Student: What is the target, and how does the starting design sit on it?

The target, the CSON015579 protein of Culicoides sonorensis: MMKIIAISGILLFTAQYAFGAAPRTTVPDFVCPKENGRYADPKYCEKYYLCEDGEATSEVCPNGLVYDDSLSVTSLEYPCVHLRYINCGDRALPIPNNSTPDCSYDFETKPTGYPNECNKYRICSNGIGTDLSCPPNLAYNIETETCEWPDLVEACNATAFMGFECPPNVKEGSYFENPKDCGQYFICNNGRPRWMICAEGLMFDPCRIDCVKPADLKCGLCKEKKIE

The starting design, a 91-residue minibinder: MFAAEIEYLRDYFKAIIQAMKNGKGNKDDNEKILKALRRARQEVRRAIREFLRNAPKGGDEDEAIELIQELQEIEYEILIAIQQVKRRLRQ

Folding the sequences together gives this model.
């Protein structure tokens, strides 16, 4: 059975199919362990061998992607994944194309606002970057590729990003009113602030540790201001 | 395909919120709700990673951006709900 081999993710291929018309470069160092399957290249993280009827051909993932060596060798899944998902070990990492100023690899996801604008990130596809933002009180976490509380993202300066400095030596998980906005409060974890917003129309009550209607405030700066 | 998964995740989160509203609000109920919310968050994170894993196959970039943003909004709502339940458990 013969297969048309994709080139750089958009295929047309250069594979030869005729019986007896062997490719010129088919003396690979790699011997197929079984007649069919895909196997990681021992030197390059972005390369793999495709074995078809015992014959190995070398394949290369698109720039910024690497062969997913966690897949079964007989898997039918697309074999290339973002570099961040794979431990390449001693294998060489892909070389960035640098084809545009916005994207080092043709395919990548990266933070763009660390350490102070932690909600900003970029997705690169085919060398074209698209800038995205997490919600304004969340930081982009490249390790999980999700938006996360800034106090949980090591590369984020949560104090600068949130505009609030936790007092020194506070109890873990302590709550603080926002003196600038009664509808907001902060939670301090390991000296780093987490910015919370009350539901519309509610104010933070530091005595109750809860957002309440203004008339129900028990204590805090906003109760004192309301009396004024 | 991803649109159907997003609606499933949105409905899953809504079901958890409804259970939170219908419950007695005791410690056992809140601990069950917290576990469910954490599981829901794991499902949303898995969906984001699977979408990113499959993005190199091509597709409409504007649609891909919208799907990522919808999943991030669902995760944000789950994070808010988790914080609310954790506060109840402290009281």
């Amino acid at each position: 059975m013969m297969k048309i081999i994709a080139i750089s993710g958009i295929l047309l291929f250069t594979a030869q199919y005729a019986f007896g018309a062997a490719p010129r470069t088919t003396v690979p160092d790699f011997v197929c362990p079984k007649e069919n399957g895909r196997y990681a290249d021992p030197k390059y993280c972005e390369k793999y061998y495709l074995c078809e009827d015992g014959e190995a051909t070398s394949e290369v993932c698109p720039n910024g992607l690497v062969y997913d060596d966690s897949l079964s060798v007989t898997s039918l899944e697309y074999p290339c994944v973002h570099l961040r998902y794979i431990n390449c070990g001693d294998r060489a990492l892909p070389i960035p194309n640098n084809s545009t100023p916005d994207c080092s690899y043709d395919f990548e996801t990266k933070p763009t606002g660390y350490p102070n604008e932690c909600n900003k990130y970029r997705i690169c596809s085919n060398g074209i970057g698209t800038d995205l933002s997490c919600p304004p009180n969340l930081a982009y976490n490249i390790e999980t590729e999700t938006c996360e509380w800034p106090d949980l993202v090591e590369a984020c300066n949560a104090t600068a990003f949130m505009g609030f400095e936790c007092p020194p030596n506070v109890k873990e998980g302590s709550y603080f009113e926002n003196p600038k906005d009664c509808g907001q409060y902060f939670i301090c974890n390991n000296g780093r602030p987490r910015w919370m917003i009350c539901a519309e129309g509610l104010m933070f009550d530091p005595c109750r540790i809860d957002c309440v209607k203004p008339a129900d405030l028990k204590c805090g700066l906003c109760k004192e201001k309301k009396i004024e | 395909m991803f649109a159907a998964e997003i609606e499933y995740l949105r409905d899953y989160f809504k079901a958890i919120i409804q259970a939170m509203k219908n419950g007695k609000g005791n410690k056992d109920d809140n601990e069950k709700i917290l576990k469910a919310l954490r599981r829901a968050r794991q499902e949303v994170r898995r969906a984001i990673r699977e979408f990113l894993r499959n993005a190199p196959k091509g597709g409409d970039e504007d649609e891909a951006i919208e799907l990522i943003q919808e999943l991030q909004e669902i995760e944000y709502e789950i994070l808010i709900a988790i914080q609310q339940v954790k506060r109840r458990l402290r009281q």

Tutor: All the structures and binding effects here come from computation, not measurement. The binder lays its second and third helices across a surface made mostly of strands. On the second, Arg41 and Arg53 form salt bridges with the target's Glu148 and Asp68. On the third, Ile65, Tyr76 and Leu79 cover a stretch including the target's Leu132, Leu138 and Trp149, while Gln83 and Arg87 reach its Arg194 and Asp210.

Student: The first round is E61K, on the third helix, where the binder's Glu61 just grazes the target's Ile128. In the model, does it tighten or loosen the complex?

Tutor: Neither; the modelled complex is about as tight as before. Lys61 hydrogen-bonds to the target's Thr130 and the backbone of Ile128, but exposed hydrogen bonds may do little more than replace bonds to water. The starting design remains the parent, the design each change is made on and compared with.

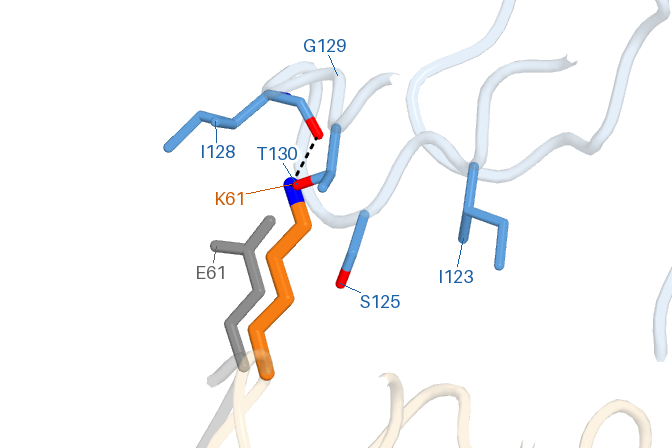
E61K near the target's Ile128 and Thr130, with the old side chain gray, the new one orange and target residues blue. These views use one predicted model apiece and draw its polar contacts as dashes; the discussion ignores those that don't recur across predictions.

Student: Next is I65K. Ile65, on the same helix, rests against the target's Thr130 and Leu132. Does the change make the association less stable?

Tutor: Yes, the predicted association is less stable, so Ile65 stays. Lysine reaches the same residues, but a flexible, charged chain is probably a poorer cover for this partly nonpolar patch. The binder's Arg87 also stops packing against the target's Asp210.

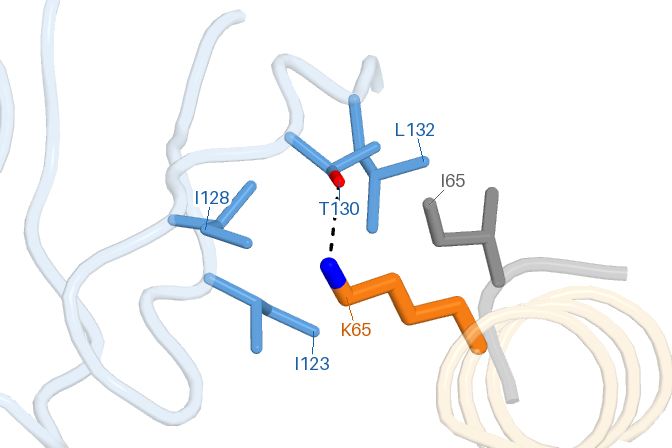
I65K beside the target's Thr130 and Leu132.

Student: Ala55, on the binder's second helix, has no lasting contact with the target. Hypothetically, would A55L make binding worse or better?

Tutor: Better, by prediction, and it joins the parent. Leu55 only brushes the target's Ile123. It may add some nonpolar cover or steady the helix, but so light a contact hardly explains the gain.

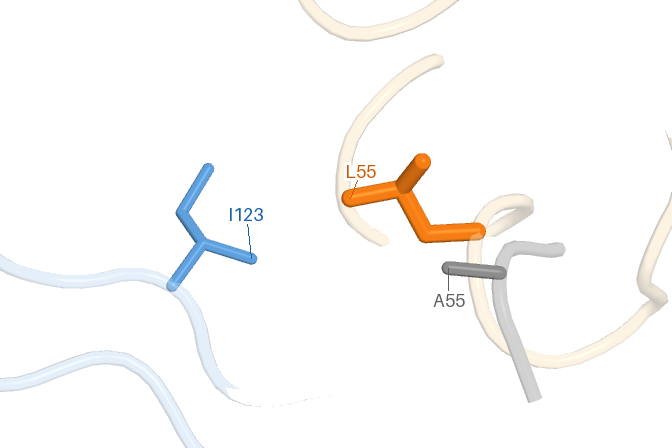
A55L with the target's Ile123.

Student: In this parent, Gln83 on the third helix lies against the target's Ile187 and Met196 and hydrogen-bonds to Asn189. Any binding benefit from Q83Y?

Tutor: None. It's a large predicted liability, and is dropped. Tyr83 touches the target's Trp149, Arg194 and Met196 and hydrogen-bonds to Arg194, but leaves Ile187 and Asn189. The rigid ring probably cannot settle where the slimmer glutamine fits.

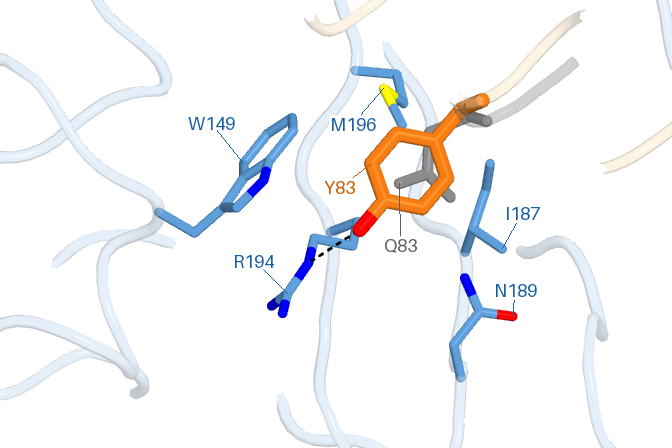
Q83Y among the target's Trp149, Ile187, Asn189, Arg194 and Met196.

Student: Now R49K, Y76H and Q83R together. Arg49, on the second helix, skims the target's Tyr85, Thr144 and Glu145. Tyr76 packs against Pro135, Asn137 and Leu138, with a hydrogen bond to Asn137, and Gln83 sits as before. Is the modelled complex tighter or looser?

Tutor: Looser, so the parent stands. The binder takes a different pose. Lys49 only skims the target's Tyr85, His76 moves onto Leu138, Glu148 and Trp149, and Arg83 forms a salt bridge with Glu148. Losing the original contacts at positions 76 and 83 may be the cost, but no single change can be blamed.

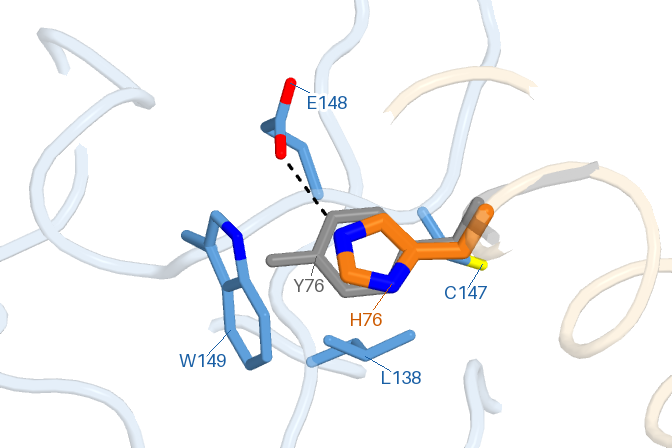
Y76H near the target's Leu138, Glu148 and Trp149, with the old binder laid onto the new pose.

Student: The binder's Leu79, on the third helix, nestles against the target's Leu138 and Trp149. Does L79Y destabilize the association?

Tutor: Yes, it becomes far less stable in the model, and Leu79 stays. Tyr79 keeps those neighbours and hydrogen-bonds to the backbone of the target's Cys147. However, the pose shifts, and the binder's Tyr76 loses its hold on Asn137. The site seems sized for leucine, so a larger ring may push the helix out of place.

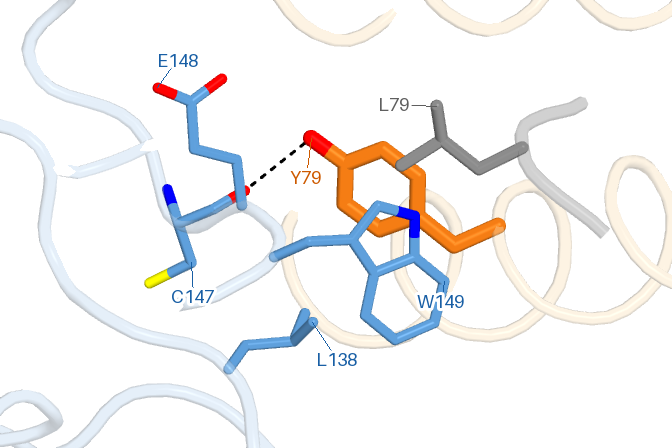
L79Y beside the target's Leu138, Cys147 and Trp149.

Student: Pro56, on the second helix, touches the target's Leu65, Tyr78 and Phe107. Would P56A be expected to make binding worse or better?

Tutor: Better, in the prediction, and it is carried forward. Ala56 fits against the target's Pro62, Leu65 and Phe107, and the binder's Leu55 now reaches Phe107 too. Alanine suits a helix and may let this end settle onto the nonpolar patch. The gain comes even though Arg45 loses its hydrogen bond to the target's Thr146, and Arg53 its salt bridge with Asp68.

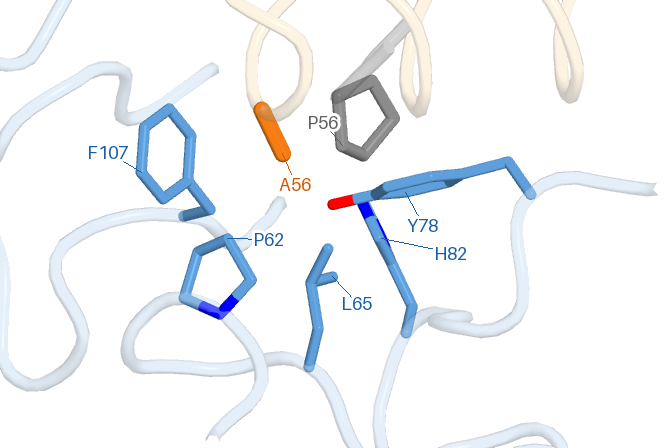
P56A with the target's Pro62, Leu65, Tyr78 and Phe107.

Student: Then come L55Y, E75V and Y76W. Leu55 rests on the target's Phe107, Glu75 on the third helix is in faint contact with Thr146 and Cys147, and Tyr76 holds Pro135, Asn137 and Leu138. Any benefit to binding?

Tutor: None. The set is a predicted liability and is left behind. Tyr55 trades the target's Phe107 for a hydrogen bond to Ser125, Val75 just brushes Cys147, and Trp76 keeps much of what tyrosine had. The binder's Gln72 gains hydrogen bonds to the target backbone, but Leu52 comes off Thr109 and Ile123, and Ala56 off Pro62. Poorer packing of the second helix is a plausible cause, though the changes cannot be separated.

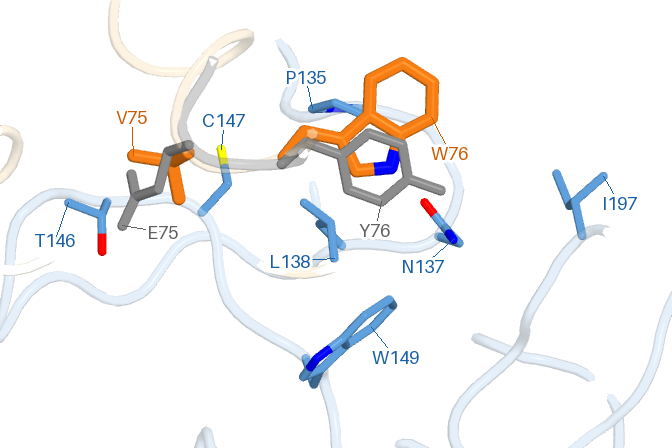
Y76W and E75V near the target's Pro135, Asn137, Leu138 and Cys147.

Student: What about E61K, D62Q and E75T, all on the third helix? Glu61 now touches the target's Ser125 and hydrogen-bonds to Thr130, Asp62 has no steady partner, and Glu75 still skims Thr146 and Cys147. Do they tighten or loosen the modelled complex?

Tutor: They tighten it in the model, and all three enter the parent. Lys61 keeps the glutamate's contacts and adds a hydrogen bond to the backbone of the target's Ile128. Gln62 and Thr75 contribute little directly. The binder's Gln72 swaps its bond to Tyr121 for bonds to the backbone of Glu145 and Cys147, which it also reached alongside Val75. Shedding negative charge may help near the target's Glu145 and Glu148, but E61K alone was neutral earlier, and the credit belongs to the group.

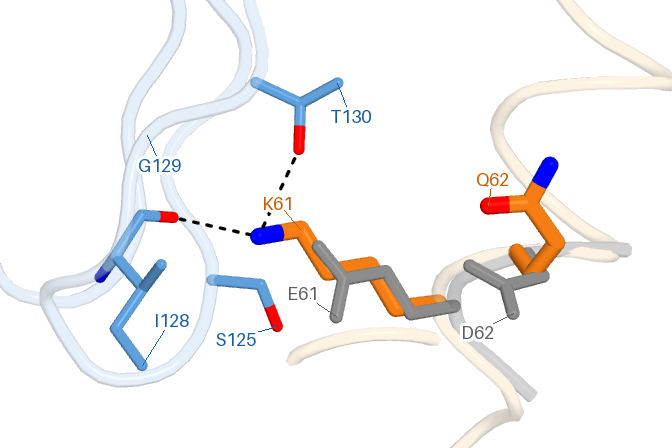
E61K and D62Q near the target's Ser125, Ile128 and Thr130.

Student: Asp29, on the binder's second helix, makes no steady target contact. Does D29E make the association less stable?

Tutor: No, predicted stability is about the same, and the parent is unchanged. Glu29 keeps the charge and is likewise out of contact.

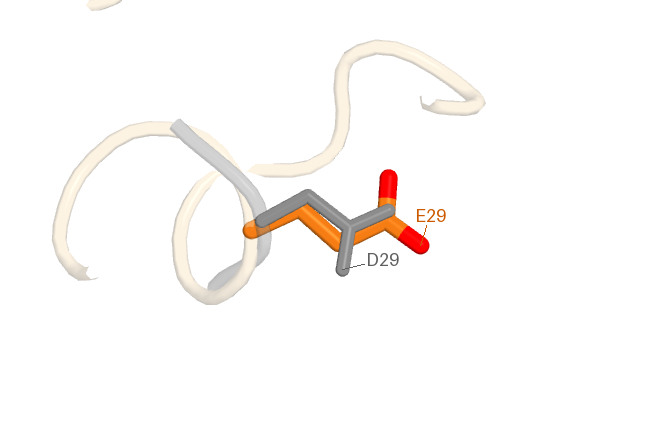
D29E, with no target residue close enough to draw.

Student: Ala19, on the first helix, has no target partner either. Would A19I make binding worse or better?

Tutor: Neither, as modelled, so alanine stays. Ile19 doesn't reach the target, so its extra nonpolar surface presumably adds nothing to the interface.

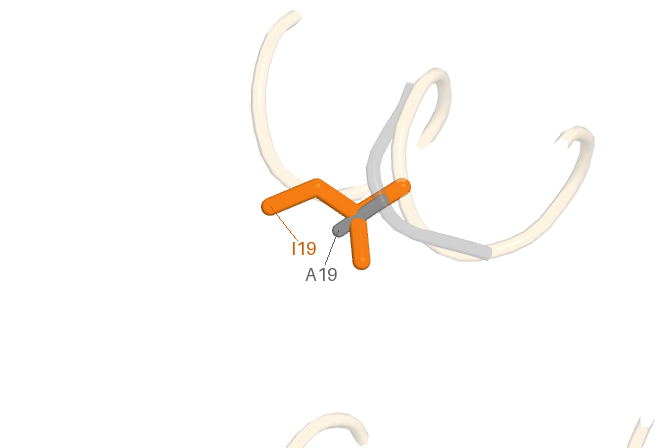
A19I, with no target residue near enough to show.

Student: Glu31, on the second helix, is also clear of the target. Any binding benefit from E31R?

Tutor: No predicted benefit and no harm, and it isn't kept. Arg31 finds no partner, which suggests that reversing a charge this far from the target matters little.

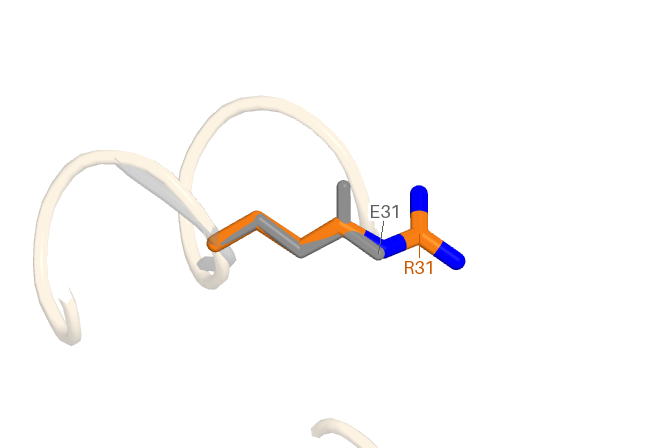
E31R, with no target residue within drawing range.

Student: Next are F51I, L52F and A56P, on the second helix. Phe51 has no steady target contact, Leu52 lies on the target's Thr109 and Ile123, and Ala56 on Pro62, Leu65 and Phe107. Is the complex tighter or looser?

Tutor: Neither; the computed complex is about as tight, and the parent stays. Ile51 remains out of contact, while Phe52 keeps leucine's partners and adds the target's His82 and Glu145. With proline back, the binder's Arg53 regains its salt bridge and Leu55 leaves Phe107. Since alanine beat proline earlier, the other changes may be offsetting a loss, but nothing isolates that.

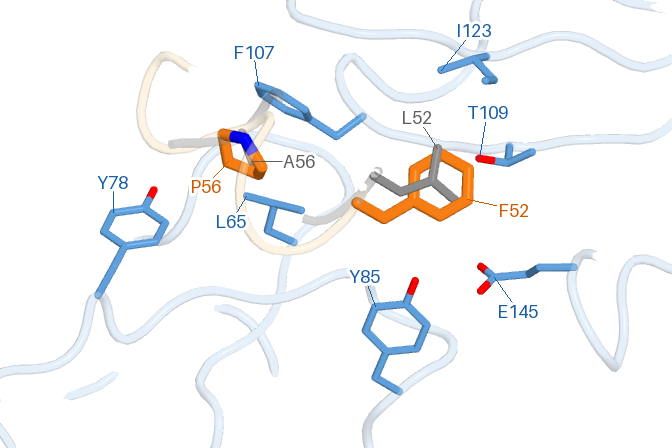
L52F and A56P with the target's Leu65, Tyr78, Phe107, Thr109, Ile123 and Glu145.

Student: Ile80, on the third helix, only grazes the target's Trp149 in this parent. Does I80L lower the stability of the association?

Tutor: No, it is about the same in the model, and Ile80 is retained. Leu80 sits more fully against Trp149, but these similar nonpolar side chains seem interchangeable here.

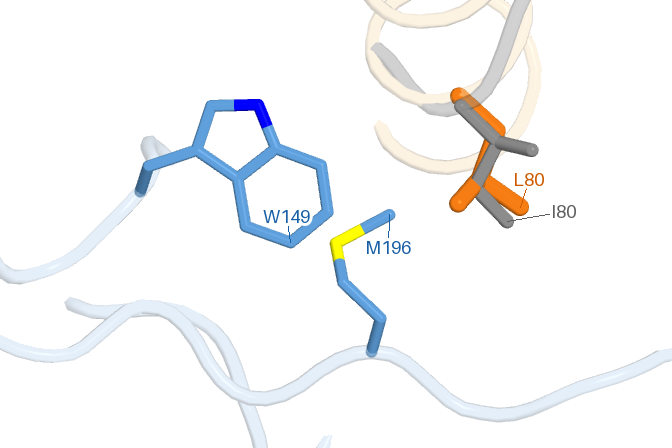
I80L near the target's Trp149 and Met196.

Student: The binder's Arg41, on the second helix, forms a salt bridge with the target's Glu148. Hypothetically, would R41Q make binding worse or better?

Tutor: Neither worse nor better, by prediction, so Arg41 stays. Gln41 loses the bridge and finds no replacement. An exposed ion pair may earn little, since water solvates both charges well.

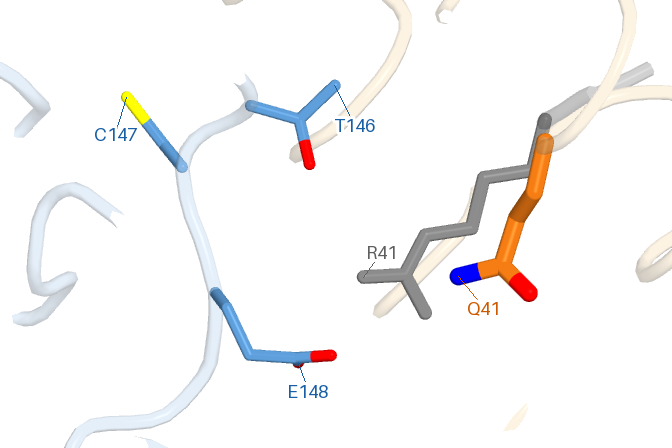
R41Q near the target's Thr146, Cys147 and Glu148.

Student: Which design comes out best overall?

Tutor: The one carrying A55L, P56A, E61K, D62Q and E75T. It is predicted to bind far better than the starting design, and its interface is modelled with confidence.

Its sequence: MFAAEIEYLRDYFKAIIQAMKNGKGNKDDNEKILKALRRARQEVRRAIREFLRNLAKGGDKQEAIELIQELQEITYEILIAIQQVKRRLRQ

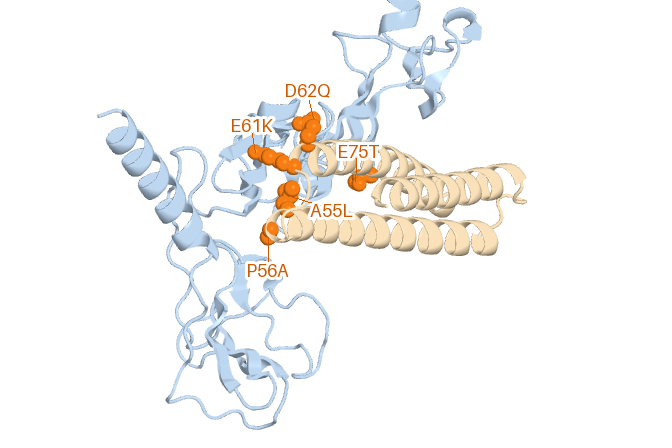
The whole final complex, with the target pale blue, the binder pale orange and side chains that differ from the start as orange spheres.

Student: So what does this target want from a binder?

Tutor: The predictions favor well-fitted nonpolar packing along both helices. On the second, that means leucine at 55 and a small alanine at 56 against the target's Phe107 patch, with a nonpolar residue at 52 over Ile123. On the third, they favor isoleucine at 65 over Leu132, leucine at 79 against Leu138 and Trp149, and slim, polar glutamine at 83 by Ile187 and Met196. Tyr76 and Gln72 supply hydrogen bonds, though neither is tested alone, and Lys61, Gln62 and Thr75 are favored as a set.

The predictions argue against lysine at 65 and, most strongly, tyrosine at 79 or 83, even when the ring brings a new hydrogen bond. The salt bridge at 41 appears dispensable, and the changes tried at 19, 29, 31 and 80 make little predicted difference.